# Substitutions in an antibody Fv against a Paenibacillus NTF2 family protein

The target was a nuclear transport factor 2 family protein from Paenibacillus.

Target sequence: MDNMQKEALIRQYIDAYNNFDIEGMLSVLHPNIVFRNYSNNVMEVETTGIEQFRQLARQGAKLFAQRCQTVEEIQAADSGMKATIEFEGVLADGMPNGLKAGSRINLKGLSLFEFKDGRISLIEDYS

Starting Fv, with VH and VL each numbered sequentially: VH: QVQLVQSGAEVKKPGASVKVSCKASGYTFTLVTINWMRQAPGQGLEWMGWILPLFETPKYADKFQGRVTFTLDTSISTAYMELSRLRSDDTAVYYCARRDLFFSPLDYWGQGTLVTVSS VL: DVVMTQSPLSLPVTLGQPASISCRSSQSLLDIFGNNYLHWYLQKPGQSPQLLIYKGSFRASGVPDRFSGSGSGTDFTLKISRVEAEDVGVYYCMQNTQYPITFGQGTKLEIK

Predicted structure:
Amino acid sequence: MDNMQKEALIRQYIDAYNNFDIEGMLSVLHPNIVFRNYSNNVMEVETTGIEQFRQLARQGAKLFAQRCQTVEEIQAADSGMKATIEFEGVLADGMPNGLKAGSRINLKGLSLFEFKDGRISLIEDYS
Amino acid sequence: QVQLVQSGAEVKKPGASVKVSCKASGYTFTLVTINWMRQAPGQGLEWMGWILPLFETPKYADKFQGRVTFTLDTSISTAYMELSRLRSDDTAVYYCARRDLFFSPLDYWGQGTLVTVSS
Amino acid sequence: DVVMTQSPLSLPVTLGQPASISCRSSQSLLDIFGNNYLHWYLQKPGQSPQLLIYKGSFRASGVPDRFSGSGSGTDFTLKISRVEAEDVGVYYCMQNTQYPITFGQGTKLEIK
Repeated sequence: MDNMQKEALIRQYIDAYNNFDIEGMLSVLHPNIVFRNYSNNVMEVETTGIEQFRQLARQGAKLFAQRCQTVEEIQAADSGMKATIEFEGVLADGMPNGLKAGSRINLKGLSLFEFKDGRISLIEDYS
Repeated sequence: QVQLVQSGAEVKKPGASVKVSCKASGYTFTLVTINWMRQAPGQGLEWMGWILPLFETPKYADKFQGRVTFTLDTSISTAYMELSRLRSDDTAVYYCARRDLFFSPLDYWGQGTLVTVSS
Repeated sequence: DVVMTQSPLSLPVTLGQPASISCRSSQSLLDIFGNNYLHWYLQKPGQSPQLLIYKGSFRASGVPDRFSGSGSGTDFTLKISRVEAEDVGVYYCMQNTQYPITFGQGTKLEIK
């Protein structure tokens, strides 16, 4: 796969995410997809395979009434592609950690992507 | 309303085990870690580890590795902490707390469970 | 382990006067996005800890604006502009930039 093809998969994945389209997200993933989420440089969530990823994605989607990852930049990296992301979300239910339903969340993030067999095989999200 | 409600105080002899429960309500239980801390009388706070309910994946502080076990019953949104081979210096109030998805603090804490270890 | 050092450990304060608590970490608490993973808690007598300030400077919901946090990297300060009787208790700083999560020793605030 060339870098234009890799970027197209990333943008398709993010578009599906933004539209709450879980099966659309899965459609660009390798069956053996590994997903890792790092918060403050510490890995807190890891999934292996489509079924664990689906479970995490479904639960994550329930948190938001609206969500949008905006790609600021995508560039080649040593083992794949790197995307800088601006996240904006509106909470669906009360998050009584000081945030109410309807509260707006803005976060910066970095996502690393690897590819195998024409599909995304690794996603690492940093926020 | 987010609530974490813990089981009642316990008195144990050295060498025994204790299991403390932490029942969560008012949020999506599966997506946030449940963290366990303890506080010996007149002392500060000590982190023991966490568990992620969705995949039942624990992380233990090295100090407690091999003596502590975190488990879950997700059907009733309840986490458990079991500490084995109790010693008198395990006398403490044990707390569960959840980790906020977006800002990373321990934002809601249970009321605490006093465990007294005495012969 | 990241060592969290608070100063002072005992803080007697006259009602209505300001108070200031220092927290120093043995390593920077900044992430690559410039967030400080330093949080402040108050444990009132007989209660569990409650969140006051997260990420160095943001007040938790319901926390009065007389509480403020400042600092970055390794040096952090919690300030109370006018101490009230309900502010009595033990204040802790906490870091969660790496495991184990660690707390300062605590600062006991009391009215003199």

All structures and binding effects described here were computed, and none were measured.

## 1. VH D107->Y, VL F33->D and VL Y37->I

This design was predicted to bind worse than the starting Fv, which remained the reference. Originally, VH D107 lay against target N97, VL Y37 against target N40, and VL F33 across target K108, G109, Y126 and S127. The variant could not be placed reliably. Losing the broad F33 ring was a plausible cost, though untested alone here.

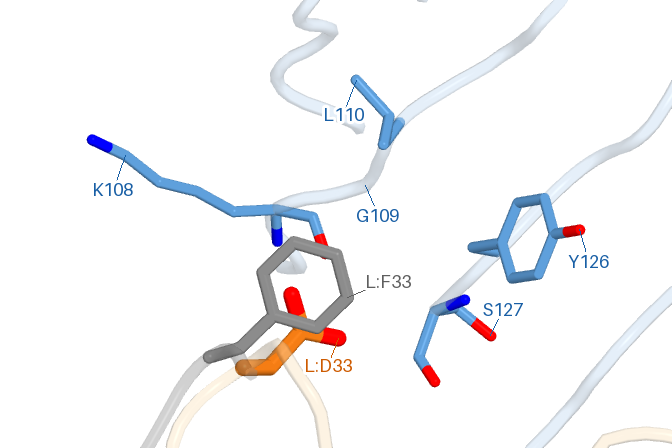
VL F33->D, with the old side chain gray, the new one orange, and target K108, G109, L110, Y126 and S127 blue. These views use one predicted model apiece and draw its polar contacts as dashes; a bond that most other predictions lack is treated as absent in the text.

## 2. VH F29->S and VL Y37->F

The pair was predicted to improve binding, and the design became the reference. VL F37 still met target N40, so that contact did not need the hydroxyl. VH S29 grazed target L63, whereas phenylalanine had made no lasting contact. Elsewhere, VH L101 reached target E44, while VH L52 eased off target V45 and VH D100 lost its hydrogen bond to target N97. These mixed changes did not clearly explain the gain.

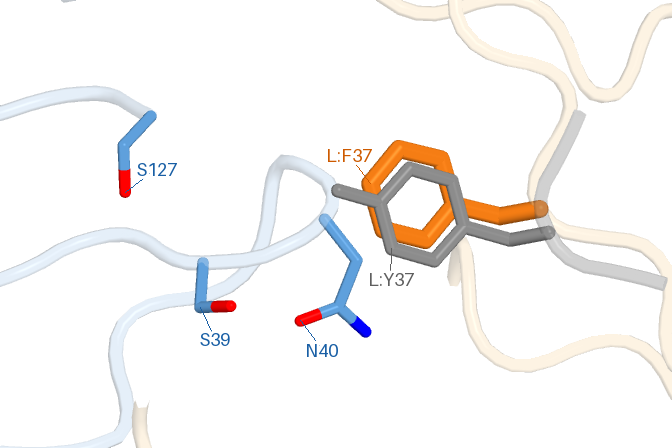
VL Y37->F beside target S39, N40 and S127.

## 3. VH L52->V and VL I32->S

Together these were predicted to weaken binding greatly, and neither was kept. In the reference, VH L52 brushed target E44 and V45, and VL I32 rested on target L110. No dependable complex emerged, but both substitutions shortened hydrophobic side chains, which may have left those surfaces uncovered.

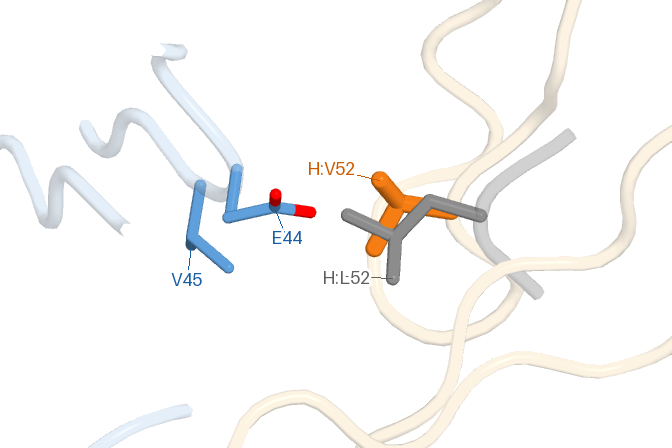
VH L52->V near target E44 and V45.

## 4. VH P105->Q

This single substitution was predicted to strengthen binding greatly and was carried forward. Proline had no consistent target contact, and glutamine only skimmed target N40. VH L52 regained target V45, while hydrogen bonds from VL N96 to target N40 and VL Y99 to target E44 disappeared. The contacts hardly accounted for so large an effect. Removing proline's backbone constraint may have let CDR-H3 settle more favorably.

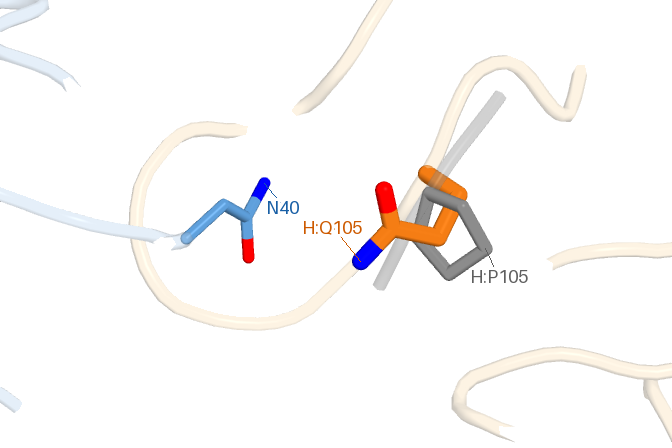
VH P105->Q next to target N40.

## 5. VH Y27->K, VL F33->Y and VL N96->Q

The design was predicted to bind much worse, leaving design 4 as the reference. VH K27 traded tyrosine's contact with target P96 for a salt bridge to target D93. VL Y33 hydrogen-bonded to the backbone of target L110 but no longer packed against L110 or Y126, and VL Q96 lost target N40. The new polar bonds apparently did not repay the lost packing.

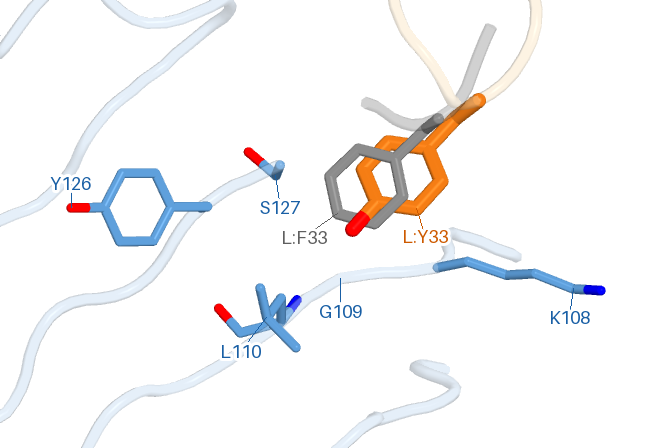
VL F33->Y among target K108, G109, L110, Y126 and S127.

## 6. VH Y27->I, VH L52->N and VL F37->E

These substitutions were predicted to impair binding severely and were dropped. The old side chains had contacted target P96, V45 and N40, respectively, and the new arrangement was uncertain. Asparagine and glutamate are costly to bury without polar partners, which could have contributed.

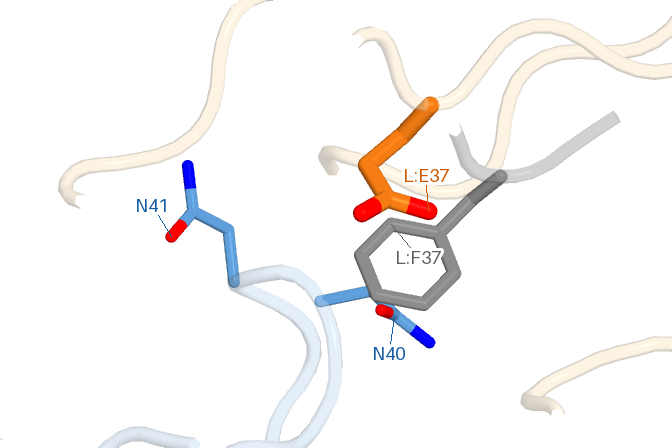
VL F37->E near target N40 and N41.

## 7. VL F37->Y, VL T97->S and VL Y99->D

Much weaker binding was predicted, so the reference stood. VL F37 had met target N40, VL T97 had lightly touched target N40 to V42, and VL Y99 had covered target V42 while hydrogen-bonding to the M43 backbone. All three substitutions faced one stretch of the target, and without a trustworthy structure the cause remained unclear.

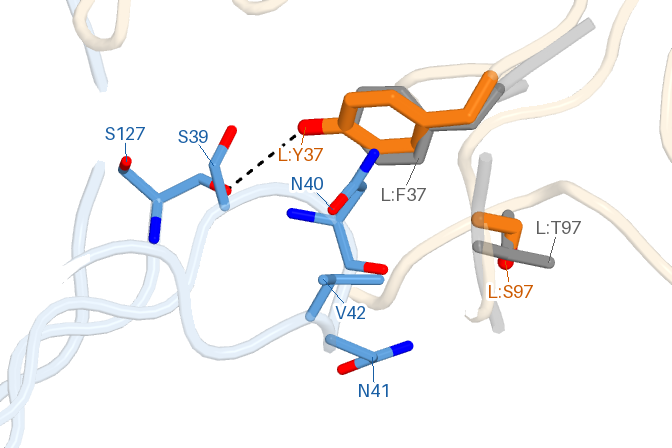
VL F37->Y and VL T97->S with target S39, N40, N41, V42 and S127.

## 8. VH S104->P

Proline here was predicted to weaken binding and was not retained. Serine had leaned on target N97, whereas proline found no steady partner. VH F103 also moved from target F64 to L99, suggesting that the constrained backbone shifted CDR-H3.

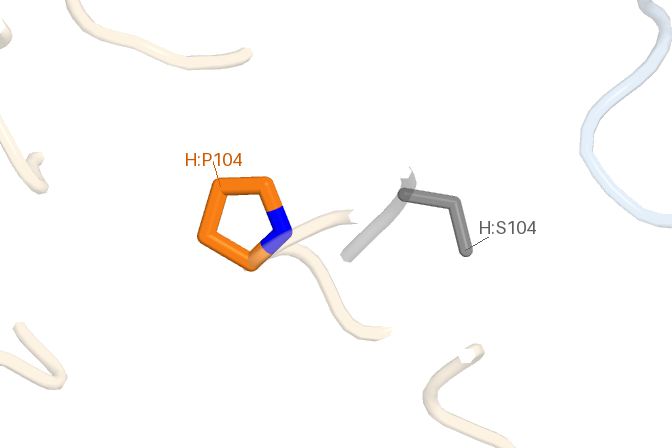
VH S104->P, with the old binder laid onto the new pose and no target residue close enough to draw.

## 9. VH Y27->K and VL D31->Q

This pair was predicted to bind worse than the reference and was set aside. VH K27 again exchanged target P96 for a salt bridge with D93, and VL Q31 settled against target N40 and N41, where aspartate had only grazed N41 and S127. As in design 5, VH W50, L52 and F103 lost target E44, V45 and F64, respectively, which may have outweighed the additions.

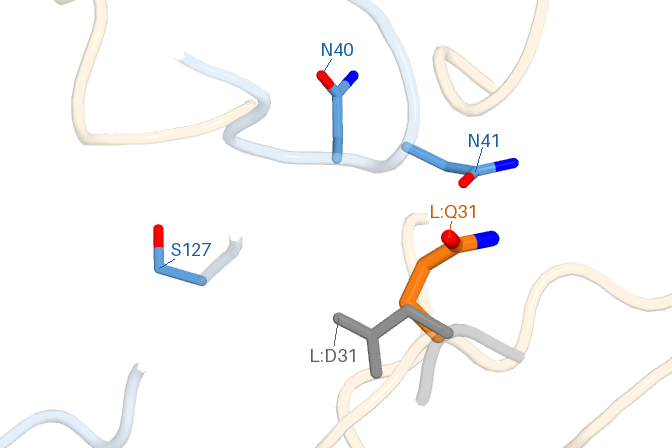
VL D31->Q beside target N40, N41 and S127.

## 10. VH S104->P, VH Q105->E and VL D31->N

The combination was predicted to impair binding, so design 4 stayed the reference. VH P104 again gave up target N97. VH E105 brushed that residue instead of target N40, and VL N31 kept only a faint touch on target S127. VH F103 shifted as in design 8, making proline a reasonable suspect.

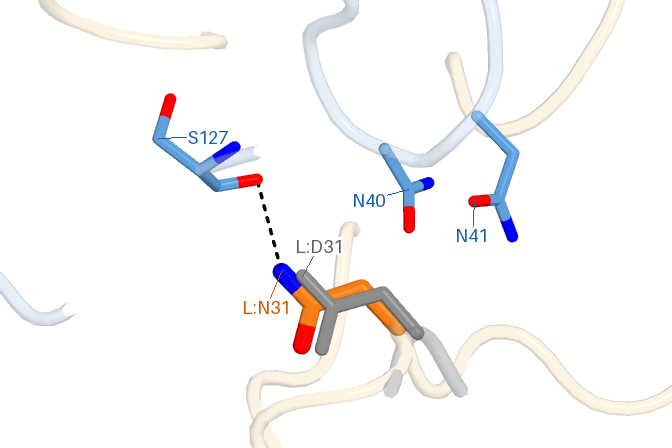
VL D31->N near target N40, N41 and S127.

## 11. VL F33->E

On its own, this substitution was predicted to weaken binding sharply, and it was discarded. Phenylalanine had spanned target K108, G109, L110, Y126 and S127, while the glutamate variant had no reliable placement. Despite the nearby lysine, this patch seemed to need a flat, nonpolar ring more than a complementary charge.

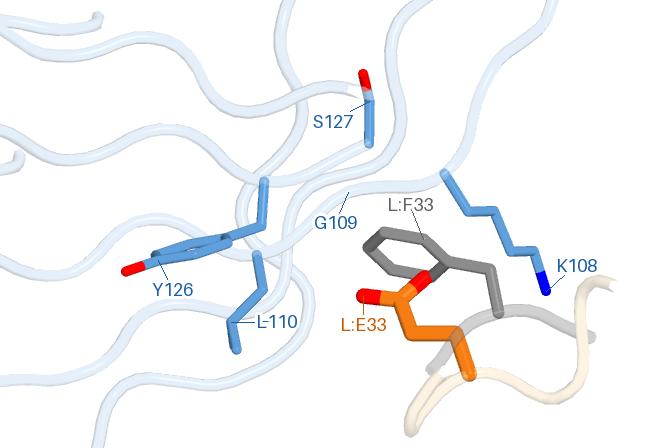
VL F33->E with target K108, G109, L110, Y126 and S127.

## 12. VH T28->S, VH R99->K and VL T97->S

Predicted to bind better, this design became the reference. VH K99 preserved arginine's salt bridge to target E44 and also nestled against that residue. VL S97 hydrogen-bonded to target N41, which threonine had scarcely reached. VH position 28 made no steady contact before or after. Either improved fit could have helped, but neither was isolated.

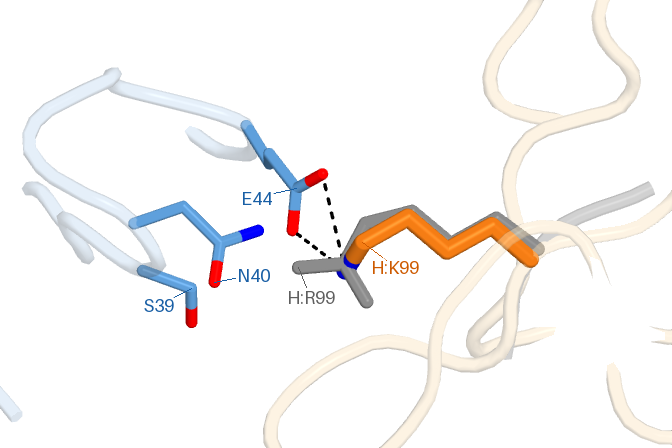
VH R99->K beside target S39, N40 and E44.

## 13. VH K99->T and VH Q105->N

These were predicted to impair binding and were not adopted. Short, neutral VH T99 lost the salt bridge and only just reached target E44, while VH N105 lost the light contact with target N40. VH L101 and F102 also changed partners. Removing the charge opposite target E44 was a likely contributor.

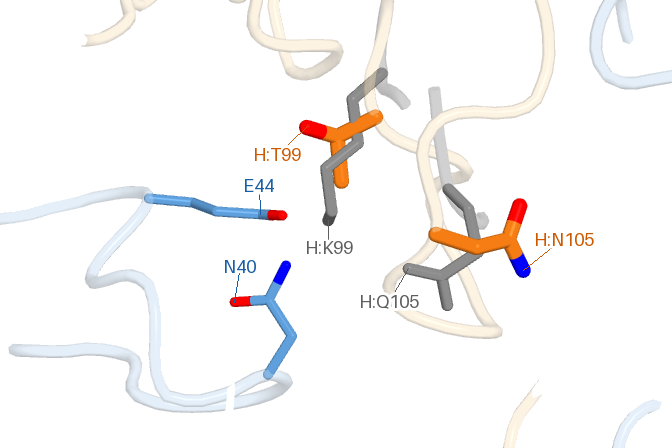
VH K99->T and VH Q105->N near target N40 and E44.

## 14. VH D100->I and VL F58->N

Predicted binding was essentially unchanged, and design 12 remained the reference. VH I100 lay against target N97, whereas aspartate had contacted M95 and P96. VL position 58 had no lasting target contact with either side chain. The contacts seemed to be redistributed without net benefit.

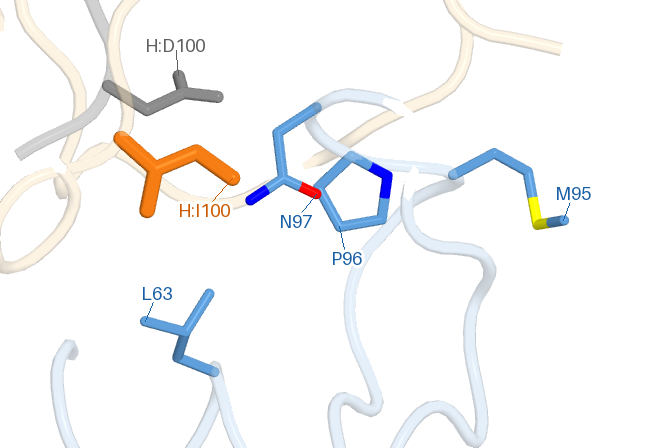
VH D100->I with target L63, M95, P96 and N97.

## 15. VH D100->I and VL Y99->N

This pairing was predicted to improve binding, and both substitutions were kept. VH I100 retained target P96 but not M95. VL N99 still met target V42, without tyrosine's hydrogen bond to the M43 backbone. New contacts joined VH W50 to target V42, VL D31 to target N40, and VL F37 to target S39. Given design 14, the smaller VL N99 may have helped its neighbors close in, alone or together with VH I100.

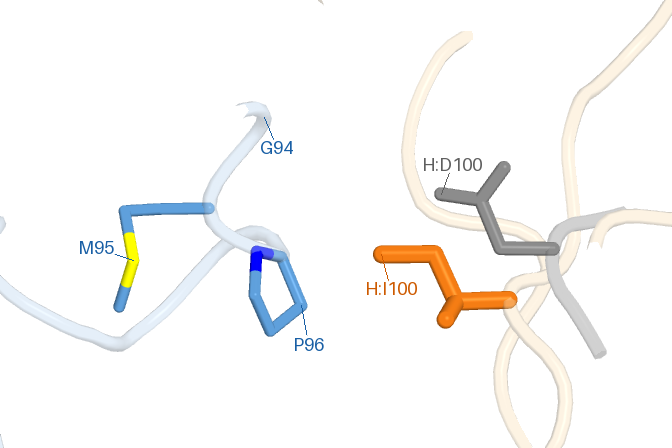
VH D100->I beside target G94, M95 and P96.

## What the predictions favored

Design 15 was the best overall and was predicted to bind far better than the start. It carried VH T28->S, F29->S, R99->K, D100->I and P105->Q, plus VL Y37->F, T97->S and Y99->N.

Final sequence: VH: QVQLVQSGAEVKKPGASVKVSCKASGYSSTLVTINWMRQAPGQGLEWMGWILPLFETPKYADKFQGRVTFTLDTSISTAYMELSRLRSDDTAVYYCARKILFFSQLDYWGQGTLVTVSS VL: DVVMTQSPLSLPVTLGQPASISCRSSQSLLDIFGNNFLHWYLQKPGQSPQLLIYKGSFRASGVPDRFSGSGSGTDFTLKISRVEAEDVGVYYCMQNSQNPITFGQGTKLEIK

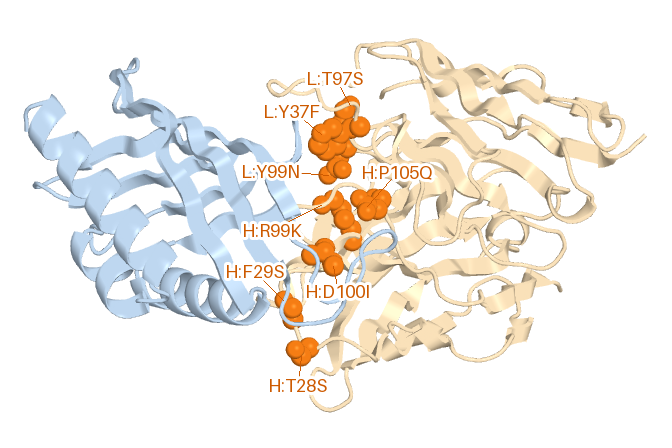
The final complex, with the target pale blue, the binder pale orange, and side chains that differ from the start as orange spheres.

The predictions favored broad hydrophobic coverage. In the confidently modelled final interface, VH F102 covered target L63 and F64, and VH F103 met target L91, P96, L99 and I105. VH W50, L52, L54 and F55 lined the target strand and helix between V42 and L56. VL F33 spanned the target patch around L110 and Y126, supported by VL I32, while VL F37 suited target S39 and N40.

The favored polar features were a positive charge at VH 99 opposite target E44, a small serine at VL 97 allowing backbone hydrogen bonds with target N41, and glutamine at VH 105.

The clearest things to avoid were an acid at VL 33 and proline at VH 104 or 105. Replacing VH Y27 or L52 also accompanied weaker predicted binding, though only in combinations. Added salt bridges and hydrogen bonds were generally poor trades when existing hydrophobic packing was lost.